# An antibody Fv against a GCN5 family acetyltransferase

The starting design was an antibody Fv modelled against helices and loops of a GCN5 family acetyltransferase from Pseudoalteromonadaceae. All structures and binding effects here were predicted by computation, and none was measured.

Target: MAISFNTPRLNVIEINSNTAKLEQTTLVNALPSILTPAVVEILPSYFQGIDSIAAAEKWLANMLNECRLLMLQSQQQEVVGLLFIYTENHDAHIGYLLAEQYWGRGLAFELLQGFINLASTQSHWHKLIAGVDESNTPSIKLLKKLAFEEQASKENGMLFFEFNLNQGTQ

Starting design: VH: QVQLQESGAGLVKPSETLSLTCGVAGGSISLKYWSWIRQPPGKGLEWIGEIYYTGFKNYNPSLKSRVTISVDTSKSQFSLKLSSVTAADTAVYYCARNDNTIDDRAAFDYWGQGTLVTVSS VL: DIQMTQSPSILSASVGDRVTITCRASQSILIALAWYQQKPGKAPTLVIYDADDLQSGVPSRFSGTESGTEFTLTISSLQPDDFATYYCQQGFSIPWTFGQGTKLEIK

Folding the sequences together gives this model.
């Protein structure tokens, strides 16, 4: 079931093969301006080189085979960024990115708070999991402010944070 | 460490254009928002506008028709032009940095020392 | 535009006092609030960002809190260096706006 939600500054909608063509086209046209070198510097190679419409179309098709993808739009319908969701059993592994001009605007906190509220109504998710590079102090602070709990396990300099969707009901 | 320094004429005649430059030293101009903020003597702070290092910019709507901000990344400088000035534009002018690569900080972590611009005949 | 209203305008206090300055936003700004200290003839300096995070180098006697649209700056034990004017600033929506200031004076 496709998901959507709104925050004060963001309209968030899921993109998949059933999404209206206009909205898929909106995302494809925006991808080269979102996946800039600054944004993708620390991301896997399949995020790199998305500098044409054709590359963006291929990238989108591949991402939709791997995970659920949510498009973030401003009130003026500009594409602000993306939220990725990969569900493993009852665990939702999440990642996000914002176009670089939207950094430092409080939008990451706003996005994730809105997603936590949505996810709390979803019976099939028990836990949210986010991986963050150990040197990424701002993201670590962000997750802690959102009540994510740092886990003891590390993996190649990656810290993992969890939000138990059922923990607050005891 | 990061240093910002305003420069420009401290006296501007009414109806002319106020023009300031901010030099950025000790840090990168890239991946940051650069702002102009002013403070009339004995009064509060007013944000004038900002520019991202790529040239993307936002202006205070109250001043938008008179403001031009530009950036020259090769010189590590950004500038303010405020046209058609009046006595109401007399203020200390600051340049300031918003480091938008640090978390959701919508704040100004480095400021220049400020330069007084007086609008007088 | 989001209005930021500070209180009090002037606060008289002695070294060692606990002082609290309040800032109210005209609408929700989530946690997008910063506090600045400004001494006469000097530029403002960042004290608190994201409502309650201390800027590097700021003494731990400074703290911030948030409740709805009301934000506070607290200095737990006032020092001579803390006498200054304090401004809040919202970083939620352009234009970025400041409170009118609170002058903290020695009693």
């Amino acid at each position: 079931m496709a998901i959507s939600f709104n925050t004060p500054r963001l309209n968030v909608i899921e993109i998949n093969s059933n999404t209206a063509k206009l909205e898929q086209t909106t995302l494809v046209n925006a991808l080269p301006s979102i996946l800039t070198p600054a944004v993708v510097e620390i991301l896997p190679s399949y995020f790199q080189g998305i500098d044409s419409i054709a590359a963006a179309e291929k990238w989108l098709a591949n991402m939709l085979n791997e995970c659920r993808l949510l498009m973030l739009q401003s009130q003026q319908q500009e594409v602000v960024g993306l939220l990725f969701i990969y569900t493993e059993n009852h665990d939702a592994h999440i990642g996000y990115l914002l176009a670089e001009q939207y950094w430092g605007r409080g939008l990451a906190f706003e996005l994730l708070q809105g997603f936590i509220n949505l996810a709390s109504t979803q019976s099939h998710w028990h836990k949210l999991i986010a991986g963050v590079d150990e040197s990424n102090t701002p993201s670590i602070k962000l997750l802690k402010k959102l009540a994510f709990e740092e886990q003891a396990s590390k993996e190649n300099g990656m810290l993992f944070f969890e939000f138990n969707l059922n923990q607050g009901t005891q | 460490q990061v240093q910002l320094q305003e420069s420009g004429a401290g006296l501007v005649k009414p109806s002319e254009t106020l023009s300031l430059t901010c030099g950025v030293a000790g840090g990168s101009i890239s991946l940051k928002y650069w702002s102009w903020i002013r403070q009339p003597p004995g009064k509060g702070l007013e944000w004038i506008g900002e520019i991202y290092y790529t040239g993307f910019k936002n202006y205070n709507p109250s001043l938008k028709s008179r403001v031009t901000i530009s950036v020259d990344t090769s010189k590590s400088q950004f500038s303010l032009k405020l046209s058609s000035v009046t006595a109401a534009d007399t203020a200390v002018y600051y340049c300031a940095r918003n480091d938008n690569t640090i978390d959701d900080r919508a704040a100004f972590d480095y400021w220049g020392q400020g330069t007084l611009v007086t609008v007088s005949s | 535009d989001i209005q930021m209203t500070q209180s009090p305008s002037i606060l008289s206090a002695s070294v060692g006092d606990r002082v609290t300055i309040t800032c109210r936003a005209s609408q929700s700004i989530l946690i997008a609030l910063a506090w600045y200290q400004q001494k006469p003839g000097k530029a403002p300096t960042l004290v608190i960002y994201d409502a309650d995070d201390l800027q590097s180098g700021v003494p731990s006697r400074f703290s911030g809190t948030e409740s709805g649209t009301e934000f506070t700056l607290t200095i737990s034990s006032l020092q001579p260096d803390d006498f200054a004017t304090y401004y809040c600033q919202q970083g939620f929506s352009i234009p970025w706006t400041f409170g009118q200031g609170t002058k903290l004076e020695i009693k």

Numbering runs sequentially along each chain, and binder residues are marked VH or VL. Target Arg105 sat between the two antibody chains, forming a salt bridge with VH Glu50 and lying against VH Tyr33 and VL Trp96. VH Tyr52 and Tyr53 hydrogen-bonded to target Glu100, while VL Asp52 and Asp53 met a basic patch formed by target Lys141 and Lys145. Each variant was compared with the parent sequence, the best design up to that point.

## 1. VL p.Phe92Asp

VL Phe92, in CDR-L3, rested on target Pro8 and Arg9, and its backbone hydrogen-bonded to that arginine. With aspartate, the predicted interaction was greatly weakened. The variant could not be placed reliably on the target. Aspartate might have paired with arginine, but losing the aromatic surface probably mattered more.

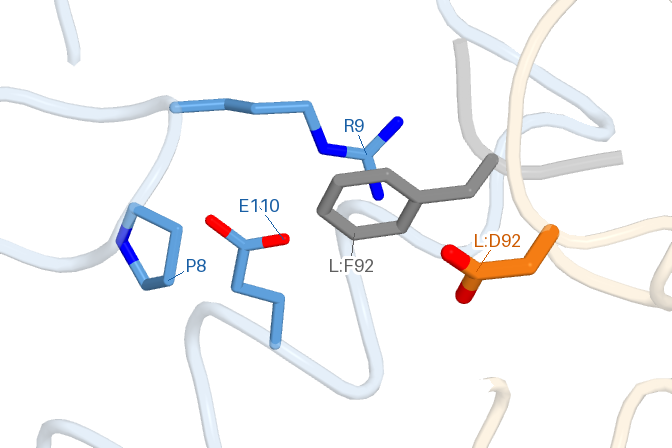
VL p.Phe92Asp is shown with the old side chain gray, the new one orange, and target Pro8, Arg9 and Glu110 blue. These views use one predicted model apiece and draw its polar contacts as dashes; a bond that most other predictions lack is treated as absent in the text.

## 2. VH p.Asn100Trp

VH Asn100, in CDR-H3, lay against target Trp103. The tryptophan variant was expected to bind less tightly than the parent sequence. Its position on the target was uncertain, so crowding by the large indole ring remained only a possible explanation.

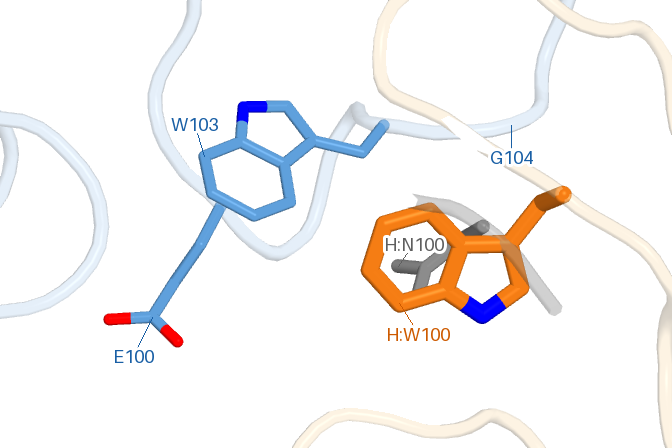
VH p.Asn100Trp is shown with target Glu100, Trp103 and Gly104.

## 3. VH p.Asn98Pro

VH Asn98, at the base of CDR-H3, grazed target Gly104 and Arg105. With proline, the Fv was predicted to bind about as before, and the parent sequence was retained. Proline made no lasting contact, and VH Asn100 lost its packing against target Trp103, apparently at little net cost.

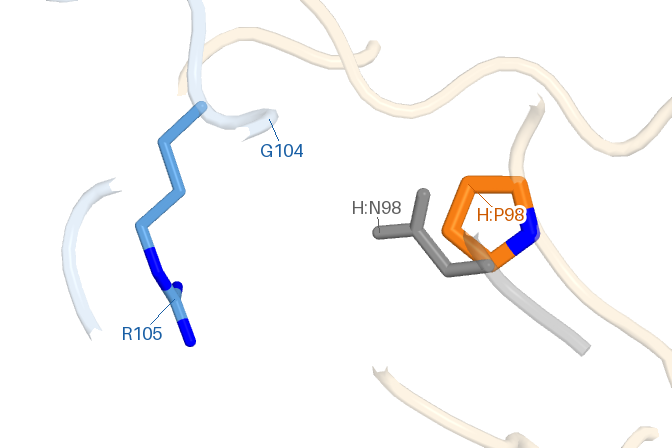
VH p.Asn98Pro is shown with target Gly104 and Arg105.

## 4. VH p.Arg105Ala

The binder's own VH Arg105, in CDR-H3, only brushed target Gly104. Judged against the parent sequence, the alanine variant's modelled hold was far firmer, and the change was kept.

Alanine itself made only glancing contact with target Gly104 to Gly106, but its neighbours engaged. VH Thr101 gained a backbone hydrogen bond with target Gly104 and packing against target Pro138, and VH Asp103 bonded to the backbone of target Ser139. Removing a long, positive side chain probably let the loop settle closer.

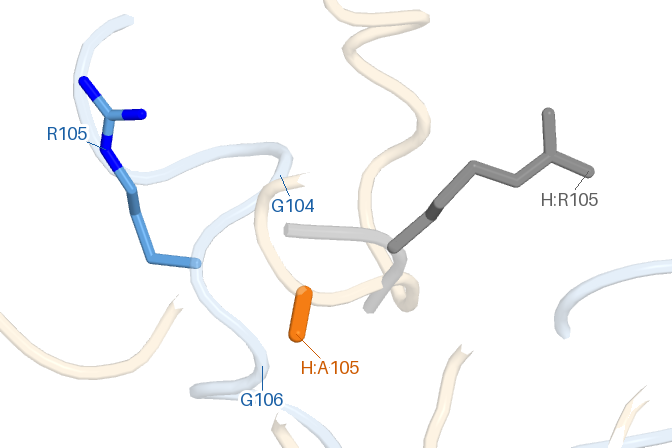
VH p.Arg105Ala is shown with target Gly104, Arg105 and Gly106.

## 5. VH p.Phe56Tyr

VH Phe56, in CDR-H2, leaned on target Gln101. The tyrosine variant was classed as affinity-enhancing in the prediction and became the parent sequence. Tyrosine made no consistent target contact in this model, so the contacts did not explain the gain.

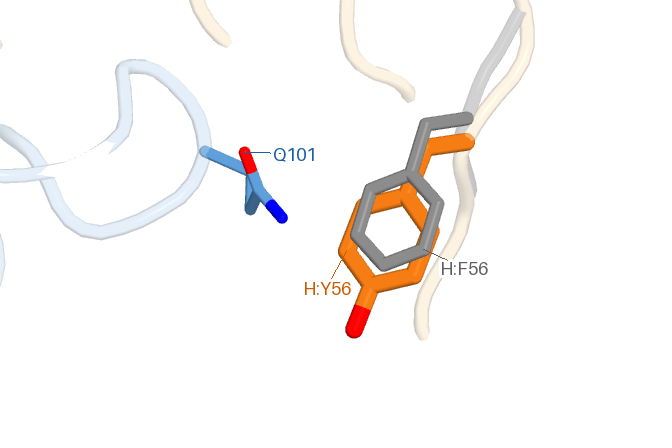
VH p.Phe56Tyr is shown with target Gln101.

## 6. VH p.Asn58Glu

VH Asn58, in CDR-H2, lay just within reach of target Arg105. Glutamate appeared unfavorable to predicted binding and was dropped. It formed no salt bridge or other persistent contact, although VH Leu31 gained packing against target Ala38, and VH Tyr52 against target Gln101. These contacts left the loss unexplained.

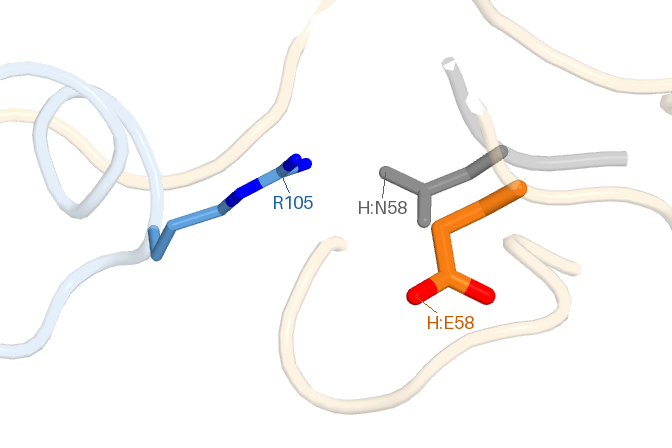
VH p.Asn58Glu is shown with target Arg105.

## 7. VH p.Asn58Phe

The same asparagine beside target Arg105 was next replaced with phenylalanine. The computed interaction was greatly weakened. The ring only grazed the arginine, while VH Tyr56 gained contact with target Gln101. Both replacements were larger than asparagine, suggesting that the position suited a compact residue.

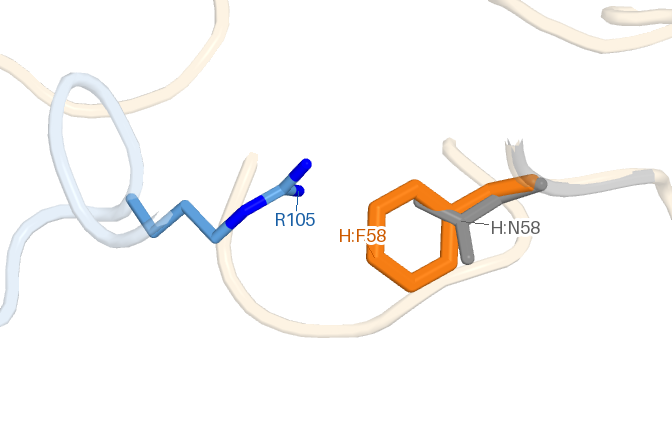
VH p.Asn58Phe is shown with target Arg105.

## 8. VH p.Asn100Tyr and VL p.Phe92Leu

VH Asn100 touched target Trp103, and VL Phe92 held target Arg9 through packing and a backbone hydrogen bond. The double variant was expected to bind far less tightly than the parent sequence.

Both new residues kept those contacts. VH Tyr52 gained packing against target Gln101, while VL Tyr49 lost its hydrogen bond to target Lys141. The contacts did not account for so large a loss, and neither change could be singled out.

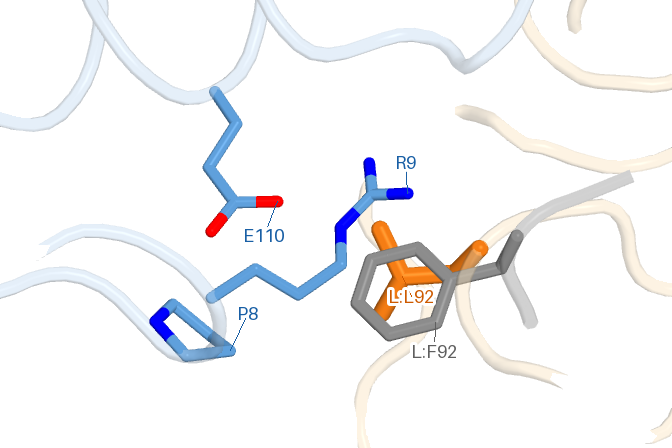
VL p.Phe92Leu is shown with target Pro8, Arg9 and Glu110.

## 9. VH p.Ala106Gly and VL p.Ala32Asn

VH Ala106, in CDR-H3, shared a backbone hydrogen bond with target Gly104, whereas VL Ala32, in CDR-L1, had no regular target partner. With both changes, the Fv was predicted to bind more readily, and both were carried forward.

VL Asn32 hydrogen-bonded to the backbone of target Arg105, while VH Gly106 merely brushed target Gly104. The bond from the amide side chain may have outweighed the one lost, though glycine's flexibility could also have helped.

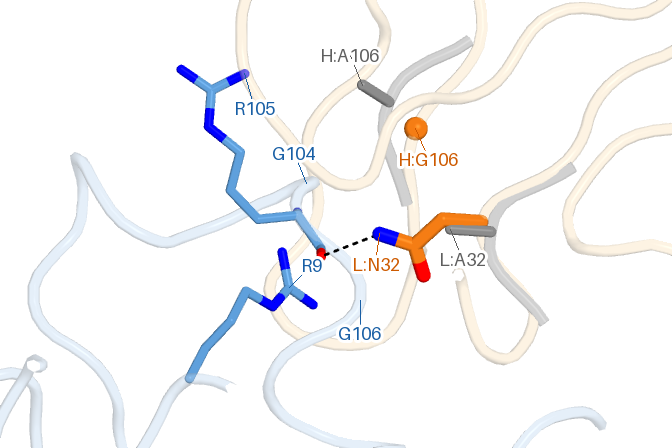
VH p.Ala106Gly and VL p.Ala32Asn are shown with target Arg9, Gly104, Arg105 and Gly106.

## 10. VL p.Leu30Trp and VL p.Asn32Ile

In CDR-L1, VL Leu30 lay against target Phe109 and Glu110, and VL Asn32 bonded to the backbone of target Arg105. Against the parent sequence, this variant's modelled hold was far looser.

Tryptophan retained only target Phe109, and isoleucine rested on target Gly106. VH Thr101 gained packing against target Pro138, but VH Asp104 lost its backbone bond with target Arg105. Since isoleucine's side chain cannot hydrogen-bond, two links to that target residue were gone, a plausible cause of the loss.

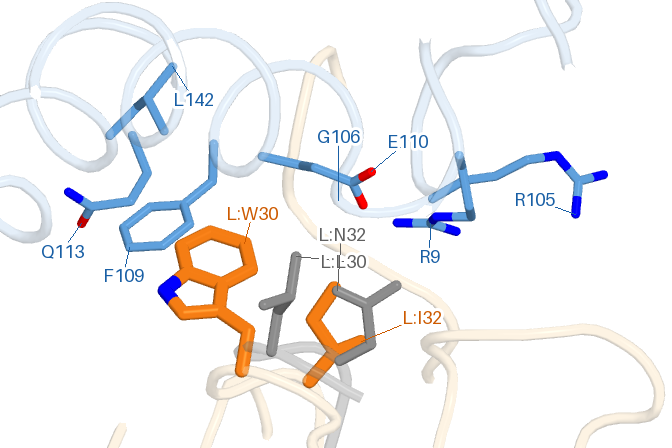
VL p.Leu30Trp and VL p.Asn32Ile are shown with target residues including Arg105, Gly106, Phe109 and Glu110.

## 11. VH p.Thr101Trp and VL p.Asn32Leu

VH Thr101 and VL Asn32 hydrogen-bonded to the backbone of target Gly104 and Arg105, respectively. The prediction classed this pair of changes as strongly affinity-reducing.

Both bonds gave way to packing, tryptophan against target Pro138 and leucine against target Gly106. VH Asp103 reached target Ala108 and VH Gly106 bonded to target Gly104, but VH Ile102 left target Tyr96, Leu97 and Leu98. The added bulk may have displaced CDR-H3 from that strand.

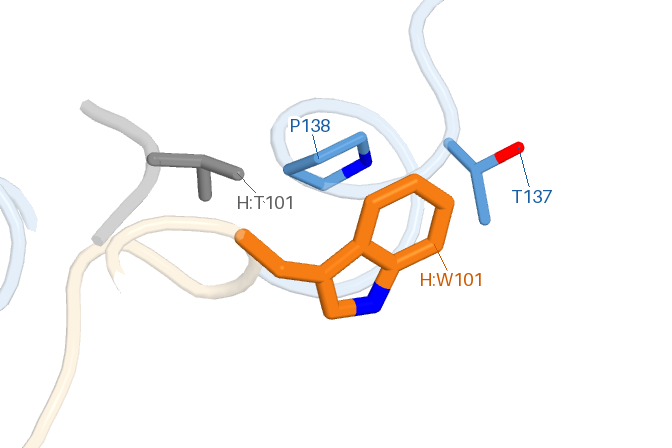
VH p.Thr101Trp is shown with target Thr137 and Pro138.

## 12. VH p.Asn100Arg and VH p.Ile102Trp

Both original residues touched target Trp103, and VH Ile102 also nestled against target Tyr96, Leu97 and Leu98. Together the changes appeared highly unfavorable to predicted binding.

Arginine contacted target Trp103 and Gly104, bonding to the former's backbone, but brought its positive charge near target Arg105. Tryptophan missed both target leucines. VH Asp103 also lost target Ser139, and VL Leu30 lost target Phe109. Repulsion and poor hydrophobic fit could each have contributed.

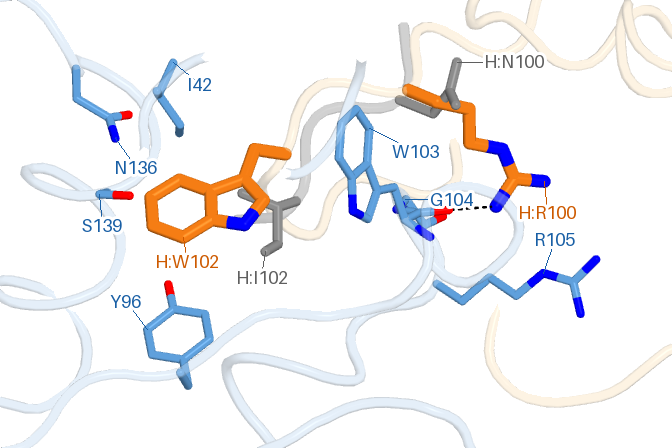
VH p.Asn100Arg and VH p.Ile102Trp are shown with target residues including Tyr96, Trp103, Arg105 and Ser139.

## 13. VH p.Glu50Arg and VL p.Asp52Glu

VH Glu50, in CDR-H2, formed a salt bridge with target Arg105, as did VL Asp52, in CDR-L2, with target Lys145. In this variant, the predicted interaction was greatly weakened. No dependable arrangement of the complex emerged. Reversing a charge beside arginine seemed a likelier cause than lengthening an acid, though neither was tested alone.

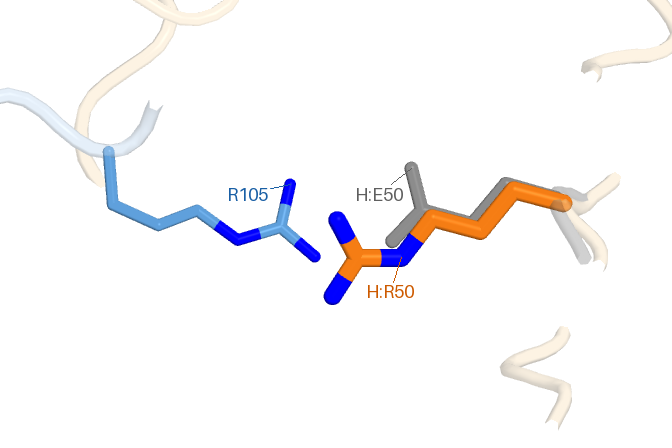
VH p.Glu50Arg is shown with target Arg105, with the variant laid onto the parent sequence's pose.

## 14. VH p.Asn98Leu and VH p.Asp104Ser

In CDR-H3, VH Asn98 grazed target Arg105, and VH Asp104 shared backbone hydrogen bonds with target Arg105 and Gly106. The variant was expected to bind more tightly than the parent sequence, and both changes were kept.

Serine preserved both bonds, which used only main-chain atoms, and leucine lightly touched target Gly104 and Arg105. The contacts offered no clear explanation. Removing a charge may have made the loop easier to bury.

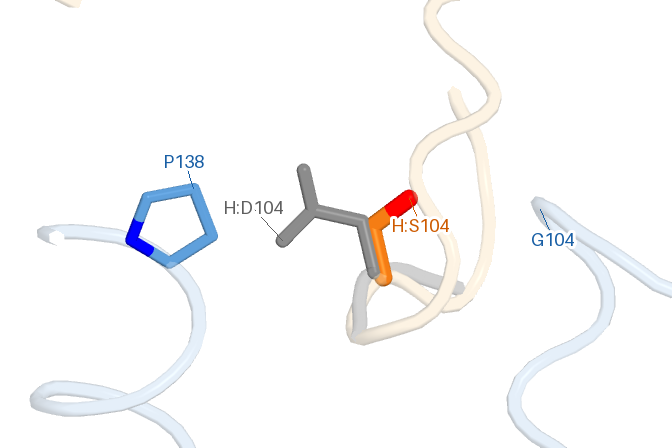
VH p.Asp104Ser is shown with target Gly104 and Pro138.

## 15. VH p.Ala105Arg

VH Ala105, which skimmed target Gly104 to Gly106, was returned to arginine. The Fv was now predicted to bind less readily, so alanine stayed.

Arginine pressed against target Gly106 and Phe109, and VH Gly106 gained a backbone bond with target Gly104. However, VH Ser104 and VL Asn32 both lost their bonds to the backbone of target Arg105. As in variant 4, a small residue here seemed to leave room for others to engage.

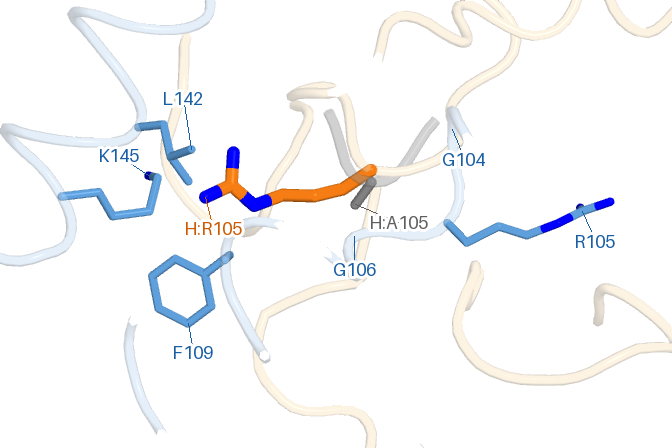
VH p.Ala105Arg is shown with target residues including Gly104, Arg105, Gly106 and Phe109.

## 16. VH p.Glu50Asn and VL p.Ile31Arg

VH Glu50 paired with target Arg105, and VL Ile31, in CDR-L1, lay against target Phe109 and Lys145. Compared with the parent sequence, the variant's computed hold was far looser.

Asparagine made no stable contact, and target Arg105 also lost VH Tyr33, VL Asn32 and VL Trp96. VL Arg31 kept the packing but put a like charge beside target Lys145. The missing salt bridge may have loosened the whole cluster, with repulsion adding to the cost.

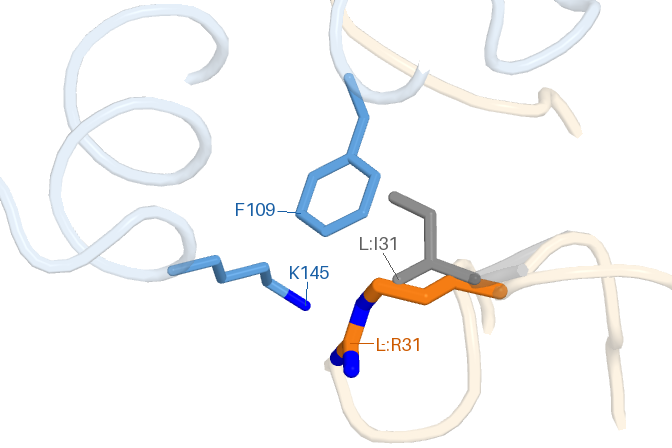
VL p.Ile31Arg is shown with target Phe109 and Lys145.

## The resulting design

Variant 14 was the best overall, with predicted binding far better than at the start. It carried VH p.Phe56Tyr, p.Asn98Leu, p.Asp104Ser, p.Arg105Ala and p.Ala106Gly, together with VL p.Ala32Asn, and its interface was modelled with confidence.

Final design: VH: QVQLQESGAGLVKPSETLSLTCGVAGGSISLKYWSWIRQPPGKGLEWIGEIYYTGYKNYNPSLKSRVTISVDTSKSQFSLKLSSVTAADTAVYYCARLDNTIDSAGAFDYWGQGTLVTVSS VL: DIQMTQSPSILSASVGDRVTITCRASQSILINLAWYQQKPGKAPTLVIYDADDLQSGVPSRFSGTESGTEFTLTISSLQPDDFATYYCQQGFSIPWTFGQGTKLEIK

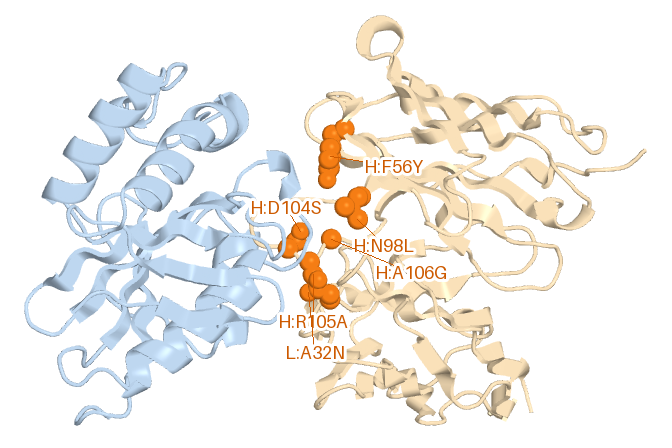
The whole final complex is shown with the target pale blue, the binder pale orange, and side chains that differ from the start as orange spheres.

## What this target wants from a binder

The predictions favored surrounding target Arg105 with an acid at VH 50, aromatic rings at VH 33 and VL 96, and a hydrogen-bonding amide at VL 32. They also favored a compact CDR-H3 that met target Gly104 to Gly106 backbone to backbone through VH Thr101 and Ser104. Alanine at VH 105 was the best-supported single change, having been tested alone in both directions.

Around this core, the favored design placed aliphatic VH Ile102 against target Tyr96 to Leu98 and Trp103, with VH Asp103 bonding to target Tyr96 and Ser139. VL Leu30 and Ile31 covered target Phe109, VL Asp52 and Asp53 paired with target Lys145, and aromatic VL Phe92 met target Arg9. Tyrosines at VH 52 and 56 contacted target Glu100 and Gln101.

The predictions disfavored arginine at VH 105, aspartate at VL 92, and the larger residues tried at VH 58 and 100. Paired changes argued, less conclusively, against removing the acid at VH 50, hydrophobic bulk at VL 32, tryptophan at VL 30, VH 101 or VH 102, and positive charge near target Arg105 or Lys145.